The target is D-ribose pyranase: MKKTKVINSDLSRVIATMGHFDKLSIGDAGMPVPSSTEKIDLAVDNGIPSFMQVLNNVLEELEVQRIYLAEEIKVQNPKMLTAIKKRLPDTPITFIPHEEMKKDLADCKAFVRTGEMTPYSNILLESGVTF

The starting design is a 94-residue minibinder: PSPAEMRRKARTVIALLEQDVVNGHAHIPQYRAERVEVRVRLAEARARGGGGEGAAEIARLEARIQALTELIPDTHVFIAETEAWIARVKRLFF

Computed backbone of the complex, before any changes:
């Protein structure tokens, strides 16, 4: 039986339409999302799927040149920050206040909602080029 | 959301998690192969000597070897955890 990608219709469609500098966001279950932003809701239960499970899946398809993280993650969720840095050791990180990140969701192509329950587990992925 | 809608979402999530496992298994030999290649480059860089720009190159290559050395067991852990989550989603919804 042929294997299909997990979120091949919505997530794959969004990634396929992204150009240079476009942003895709992935975040925790409680992140408020502007009504203008497409929400791809993957949460099926508390913690399921985790932030890193979704991020790892997306990074197989999306070339990322920069990521944005909330400043608050440094103190409030250092384990998640460490996991992100291990996965993306060479990618520049721009830290912004969480309140600014919430506003910046309006400029993202979509927000992927995970079941993640730990604080400040939100990322903006800025698309690079593969030329 | 209806039970049928939740089961459809659960199937989507299971497929995502299964792809993560497949990808993790594919990454491990890639990391091992890169580590071998970087070790060769490090030996060559050391033979050229560590003065000036040579010292920075050696340091970058050493750091990459350490990163790959950590990534391999980290990927095994991620695979095992993800397989446990697949089983948990199946128990919850099926």
């Amino acid at each position: 039986m042929k294997k299909t990608k997990v979120i091949n219709s919505d997530l794959s469609r969004v990634i396929a339409t992204m150009g240079h500098f476009d942003k895709l966001s992935i975040g925790d279950a409680g992140m408020p999302v502007p009504s203008s932003t497409e929400k791809i809701d993957l949460a099926v239960d508390n913690g399921i799927p985790s932030f890193m499970q979704v991020l790892n899946n997306v990074l197989e398809e999306l070339e990322v040149q920069r990521i944005y993280l909330a400043e608050e993650i440094k103190v409030q969720n250092p384990k998640m920050l460490t996991a992100i840095k291990k996965r993306l050791p060479d990618t520049p990180i721009t830290f912004i206040p969480h309140e600014e990140m919430k506003k910046d969701l309006a400029d993202c192509k979509a927000f992927v909602r995970t079941g993640e329950m730990t604080p400040y587990s939100n990322i903006l992925l800025e698309s690079g080029v593969t030329f | 959301p209806s039970p049928a809608e939740m089961r459809r979402k659960a199937r989507t999530v299971i497929a995502l998690l299964e792809q993560d496992v497949v990808n993790g298994h594919a990454h491990i030999p890639q990391y091992r192969a890169e580590r071998v290649e970087v070790r060769v480059r490090l030996a060559e860089a050391r033979a050229r000597g560590g003065g000036g720009e040579g010292a920075a190159e050696i340091a970058r290559l050493e750091a990459r070897i350490q990163a790959l050395t950590e990534l391999i067991p980290d990927t095994h852990v991620f695979i095992a955890e993800t397989e446990a989550w697949i089983a948990r989603v199946k128990r919850l919804f099926f």

None of these binders has been made or tested, so all structures and binding effects are predictions.

Round 1 changes the binder's L to S at position 71, and what this produces is essentially unaltered predicted binding. The leucine, in helix 2, only grazes target K86, and the serine makes no lasting contact, so there is probably little to lose. L71 stays.

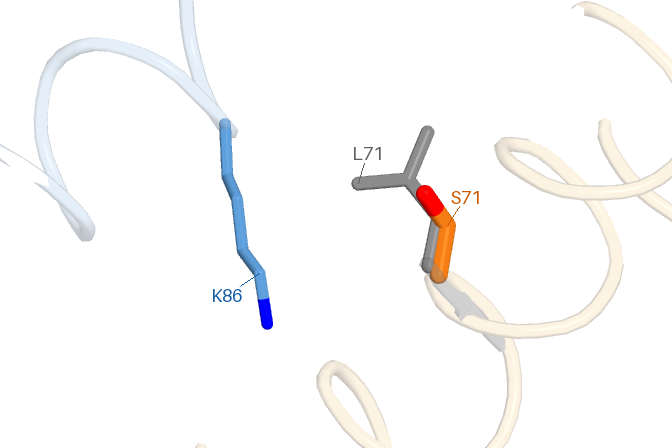
L to S at position 71 beside target K86, with the old side chain gray, the new one orange and the target's residues blue. Dashes in these pictures mark polar contacts in a single prediction; the text follows the consensus of the predictions, so the two can differ.

Round 2 combines D to N at position 20 with W to S at position 85, and the predicted binding outlook is positive. In helix 1, D20 hydrogen-bonds to the backbone of target N57, whereas N20 bonds to that residue's side chain and the backbone of target Q53. In helix 2, W85 lies against target G47 and I48, while the much smaller serine keeps the I48 contact and adds a hydrogen bond to Q53. Binder M6 and V89 lose touch with target V44 and I48, respectively.

Neutral groups that both donate and accept hydrogen bonds plausibly suit this amide-rich patch, though neither substitution can be credited alone. Both carry forward.

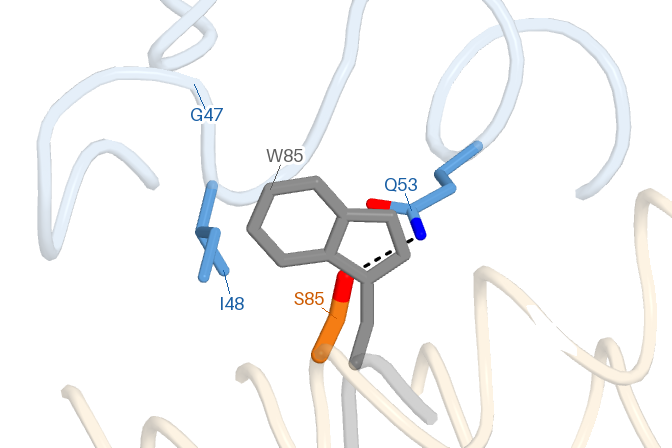
W to S at position 85, with target G47, I48 and Q53.

Round 3, R to Q at position 88, is predicted to bind neither tighter nor looser than the best design so far. Glutamine preserves this helix 2 position's contact with target I48 but gives up the salt bridge to target D45, which suggests that the charge pair is dispensable. R88 stays.

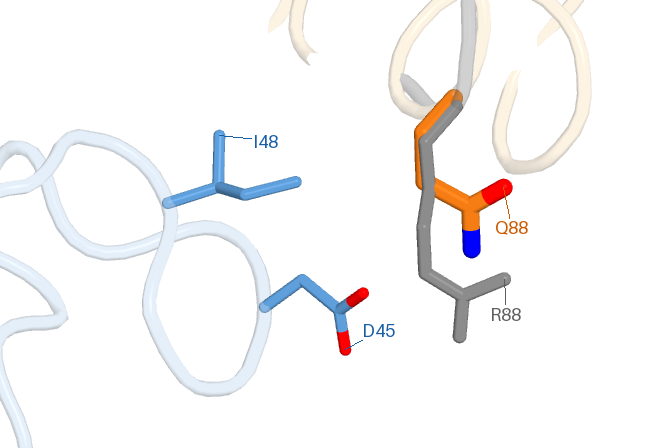
R to Q at position 88, with target D45 and I48.

Round 4 tries L to Y at position 92, which yields about the same modelled binding. Either side chain rests against target D45 from the end of helix 2. Binder R88 gains a hydrogen bond to the backbone of target N46, and binder V89 meets target I48 again, but without evident benefit. The tyrosine is not kept.

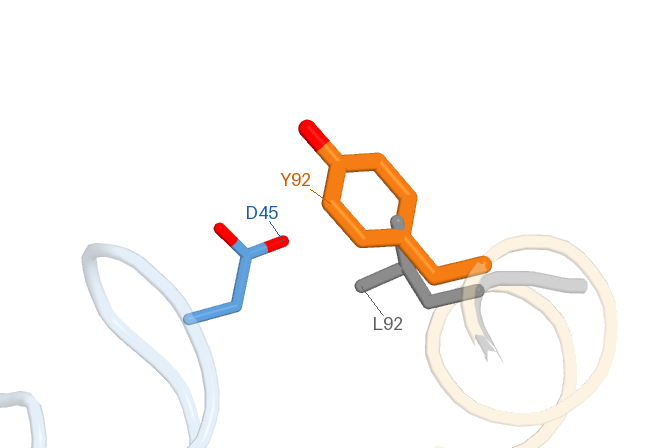
L to Y at position 92, with target D45.

For round 5, E to R at position 81, the computed outlook is neutral. Both residues only brush target Q53 from helix 2, which may be why reversing the charge matters so little. Binder N20 also loses its hydrogen bond to target N57 at no apparent cost. E81 remains.

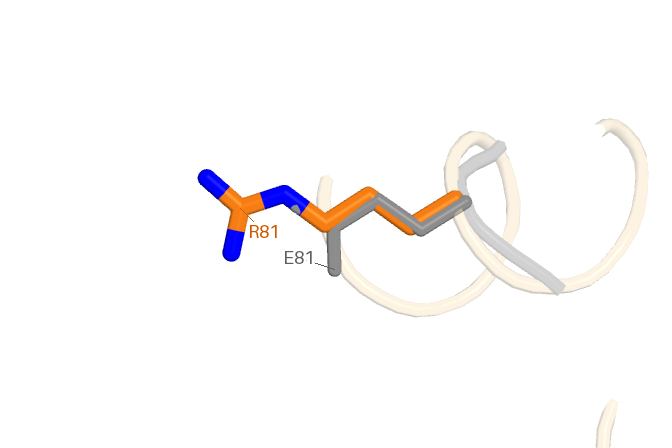
E to R at position 81, with no target residue near enough to be drawn.

Round 6, N to F at position 23, leaves the binder's expected affinity about where it was. The aromatic ring sits against target E60, as the asparagine does. A carboxylate has little to offer a large hydrophobic group, so this helix 1 site probably cannot use the extra surface. N23 is retained.

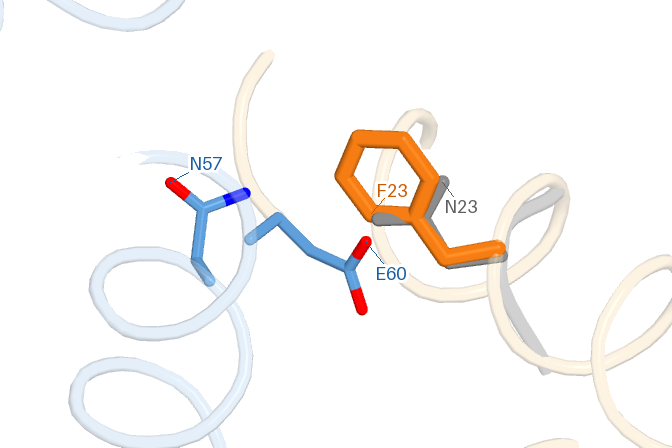
N to F at position 23, with target N57 and E60.

What round 7 produces with L to F at position 71 is no real change in predicted binding. Phenylalanine, like leucine, only skims target K86. Since a small polar residue and a large aromatic one fare alike, the position seems peripheral in this design. It remains leucine.

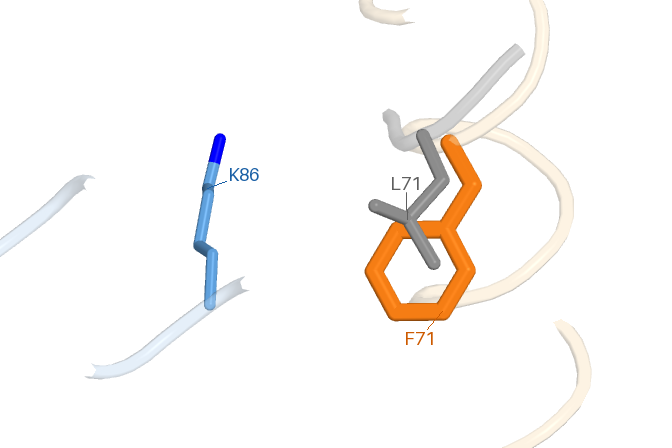
L to F at position 71, with target K86.

Round 8 makes the substitution T to Q at position 12, and the modelled outlook is neutral. The threonine in helix 1 touches target N8, while the longer, more flexible glutamine finds no stable partner. That contact appears to contribute little, and the substitution is dropped.

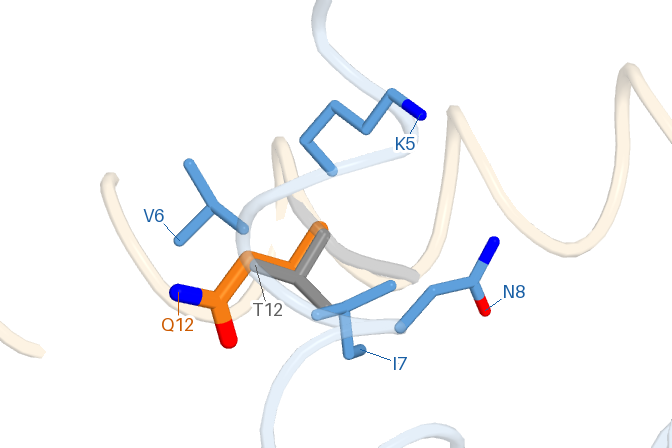
T to Q at position 12, with target K5, V6, I7 and N8.

Round 9, A to L at position 67, is predicted to make a tighter binder than the best design so far. Alanine has no persistent contact with the target, but leucine reaches from helix 2 to target K86 and P89. The proline ring and the hydrocarbon stem of lysine both offer nonpolar surface, and covering it is a likely source of the gain. L67 carries forward alongside N20 and S85.

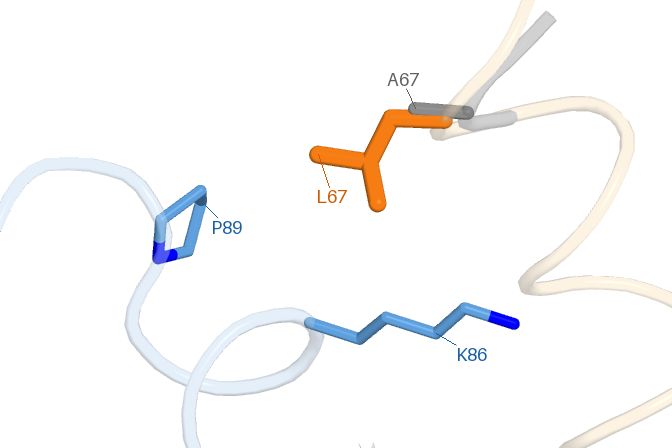
A to L at position 67, with target K86 and P89.

Round 10 takes F to A at position 78, and the result is roughly unchanged computed binding. The phenylalanine in helix 2 lies across target Q53 and N56. Alanine loses those contacts, and binder T82 also loses its hydrogen bond to Q53. The contacts do not explain why this costs so little. F78 stays.

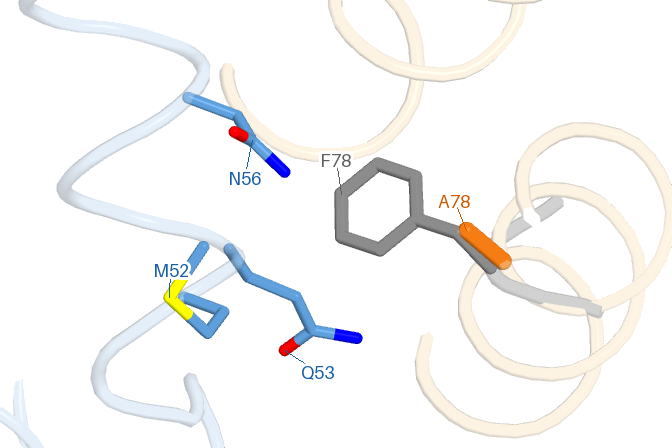
F to A at position 78, with target M52, Q53 and N56.

Round 11 pairs K to Y at position 9 with D to W at position 74, and the predicted binding outlook is negative. K9, in helix 1, forms a salt bridge with target D41, hydrogen-bonds to the backbone of target D41 and A43, and lies along D41, L42 and V44. Tyrosine manages only a glancing contact with V44. In helix 2, tryptophan replaces the salt bridge from D74 to target K86 with packing against target A83 and K86. Binder V89 also regains target I48.

The lost lysine is a plausible cause, since a rigid, neutral ring cannot mimic a flexible stem with a charged tip. Still, the substitutions come together and either could be responsible. Neither is kept.

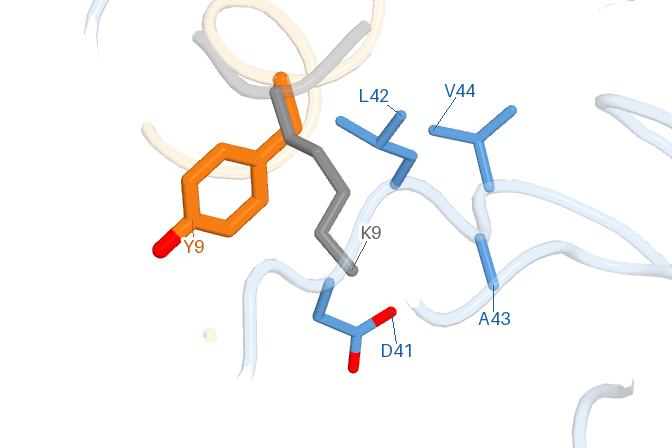
K to Y at position 9, with target D41, L42, A43 and V44.

Round 12 brings R to H at position 88 and L to R at position 92, which are expected to make the binder neither tighter nor looser. H88 stays against target I48 and hydrogen-bonds to target D45, while R92 takes over the salt bridge to D45. Binder F93 loses its contact with target V44. The charge pair in effect moves one helical turn, perhaps an even trade, and both substitutions are set aside.

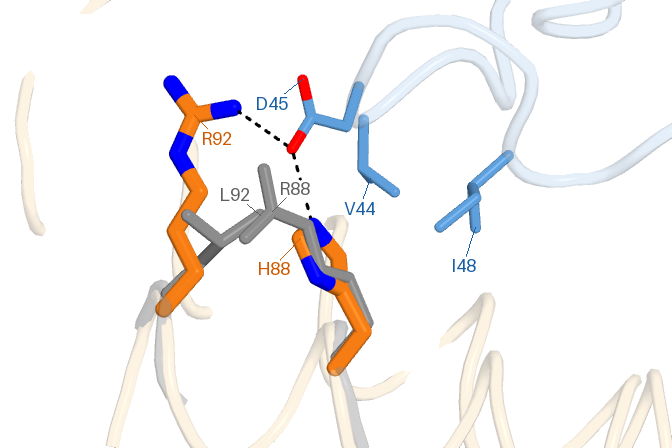
R to H at position 88 and L to R at position 92, with target V44, D45 and I48.

In round 13, N to D at position 20 and A to P at position 80 produce much the same predicted binding. Aspartate loses the hydrogen bond to the backbone of target Q53 and only grazes Q53, N56 and N57, while the backbone of binder L16 gains a bond to target N57. Position 80 has no lasting target contact either way, though proline generally strains a helix.

Tolerating this reversal hints that position 85 mattered in round 2, but P80 and L67 make the comparison inexact. N20 and A80 stay.

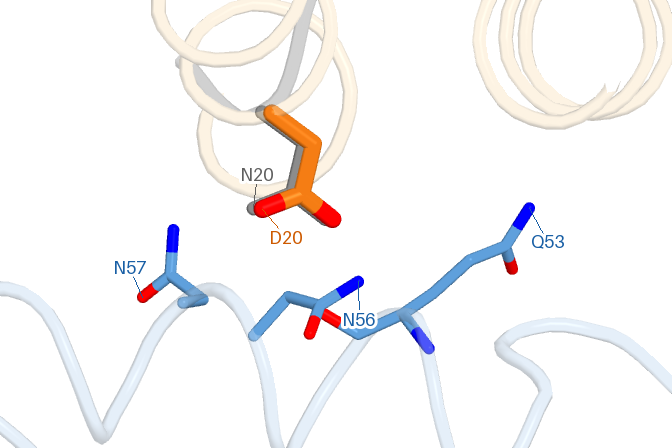
N to D at position 20, with target Q53, N56 and N57.

Round 14 combines Q to R at position 19 with F to G at position 78, for a neutral computed outlook. In helix 1, a faint contact with target N57 gives way to a salt bridge with target E61. Glycine gives up target Q53 and N56, and binder T82 again loses its bond to Q53. Because alanine at 78 is also tolerated, there is no need to suppose that the new bridge offsets a large loss. Neither substitution carries forward.

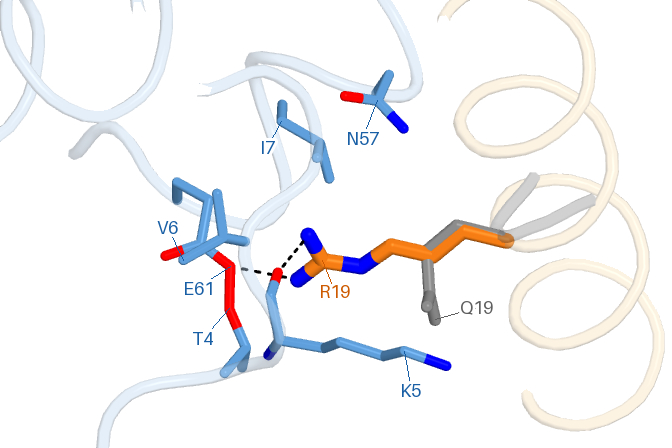
Q to R at position 19, with target T4, K5, V6, I7, N57 and E61.

Round 15, L to T at position 17, is modelled as binding about as tightly as the best design so far. The smaller helix 1 residue still meets target Q53. Binder N20, F78 and V89 pick up contacts with target Q53, M52 and I48, respectively, which may reflect a slight resettling with no net benefit. L17 remains.

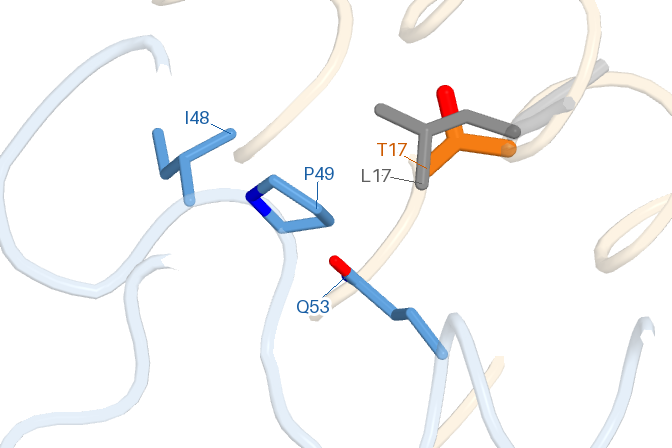
L to T at position 17, with target I48, P49 and Q53.

What round 16 gives, with N to S at position 23 and S to N at position 85, is similar predicted affinity. The shorter S23 scarcely reaches target E60. N85 does the same job as serine, touching target I48 and hydrogen-bonding to target Q53, so either small polar residue seems to serve. Binder L16, N20 and F78 add contacts with target I7, Q53 and M52, respectively. The pair is not adopted.

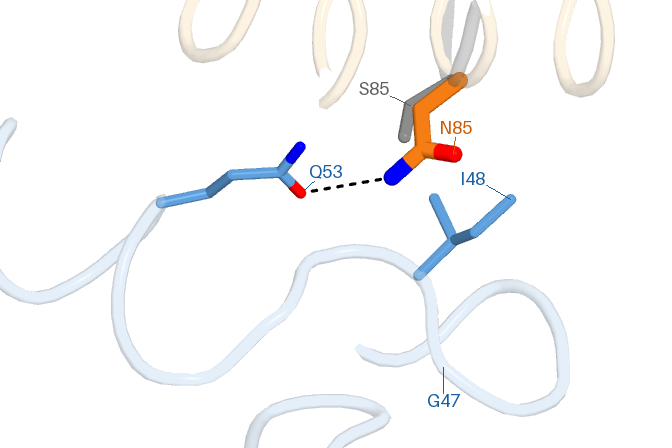
S to N at position 85, with target G47, I48 and Q53.

For round 17, L to E at position 16, the predicted outlook is neutral. Leucine rests on target N57 from helix 1. Glutamate hydrogen-bonds to the backbone of target I7 and N8, lies against I7, and bonds to N57 through both side chain and backbone. Binder N20, F78 and V89 gain the same contacts as in round 15, but binder V13 loses target L42 and P49. That lost packing, plus the cost of stripping water from a carboxylate, may cancel the new bonds. L16 stays.

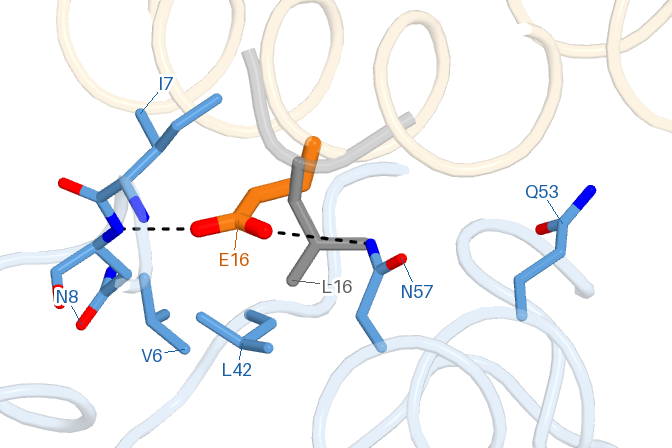
L to E at position 16, with target V6, I7, N8, L42, Q53 and N57.

Round 18 joins H to R at position 27 with R to K at position 88, and is predicted to neither tighten nor loosen binding. In helix 1, arginine turns a hydrogen bond with target E60 into a salt bridge, but it also approaches the positive target R87, which may offset the attraction. K88 keeps both the salt bridge to target D45 and the contact with target I48. Neither substitution is kept.

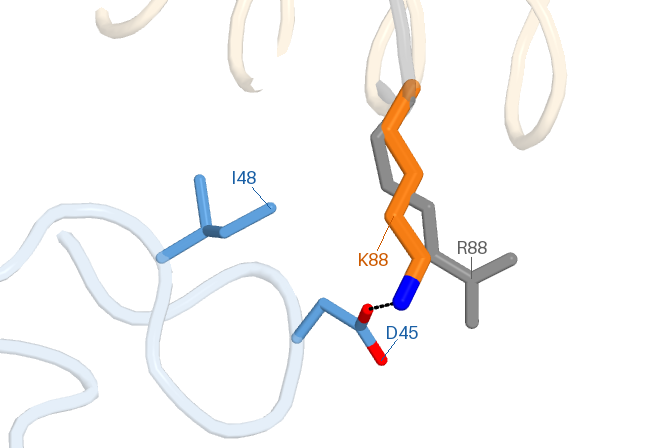
R to K at position 88, with target D45 and I48.

The best design overall is the one from round 9, carrying D to N at position 20, A to L at position 67 and W to S at position 85. Its predicted binding is far better than the starting design's, and its interface is modelled with confidence.

Its sequence is: PSPAEMRRKARTVIALLEQNVVNGHAHIPQYRAERVEVRVRLAEARARGGGGEGAAEIARLEARIQLLTELIPDTHVFIAETEASIARVKRLFF

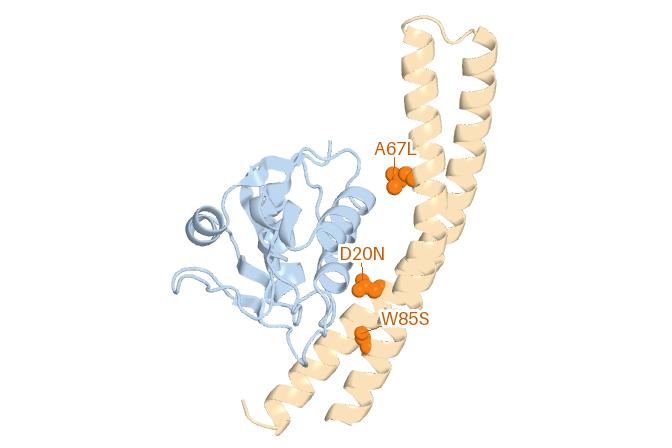
The whole final complex, with the target pale blue, the binder pale orange and the side chains that differ from the start as orange spheres.

For this target, the predictions favor two helices spanning the region from target D41 to E60 and reaching across to target K86 and P89. The clearest single gain comes from a nonpolar side chain at binder position 67, where leucine is long enough to cover K86 and P89. Around target Q53, they favor small, neutral hydrogen-bonding residues, namely binder N20 together with S85, with asparagine apparently acceptable at 85 as well. They also favor keeping lysine at binder position 9, against target D41 to V44, and aspartate at 74, which joins binder E70 in pairing with target K86.

Around these, binder V13 and F93 supply nonpolar contact near target V44, and binder L16, L17 and F78 line the target helix bearing Q53 and N57. Binder N23 and H27 meet target E60, and binder R88 and L92 meet target D45. Positions 16, 17, 23, 71, 78, 88 and 92 each accept a substitution with little predicted effect, so they appear undemanding.

The change to avoid is replacing the charged residues at binder positions 9 and 74 together with bulky aromatics. The predictions also give no reason to put aromatics at 23, 71 or 92, or to chase polar contacts that displace nonpolar packing or bring like charges together.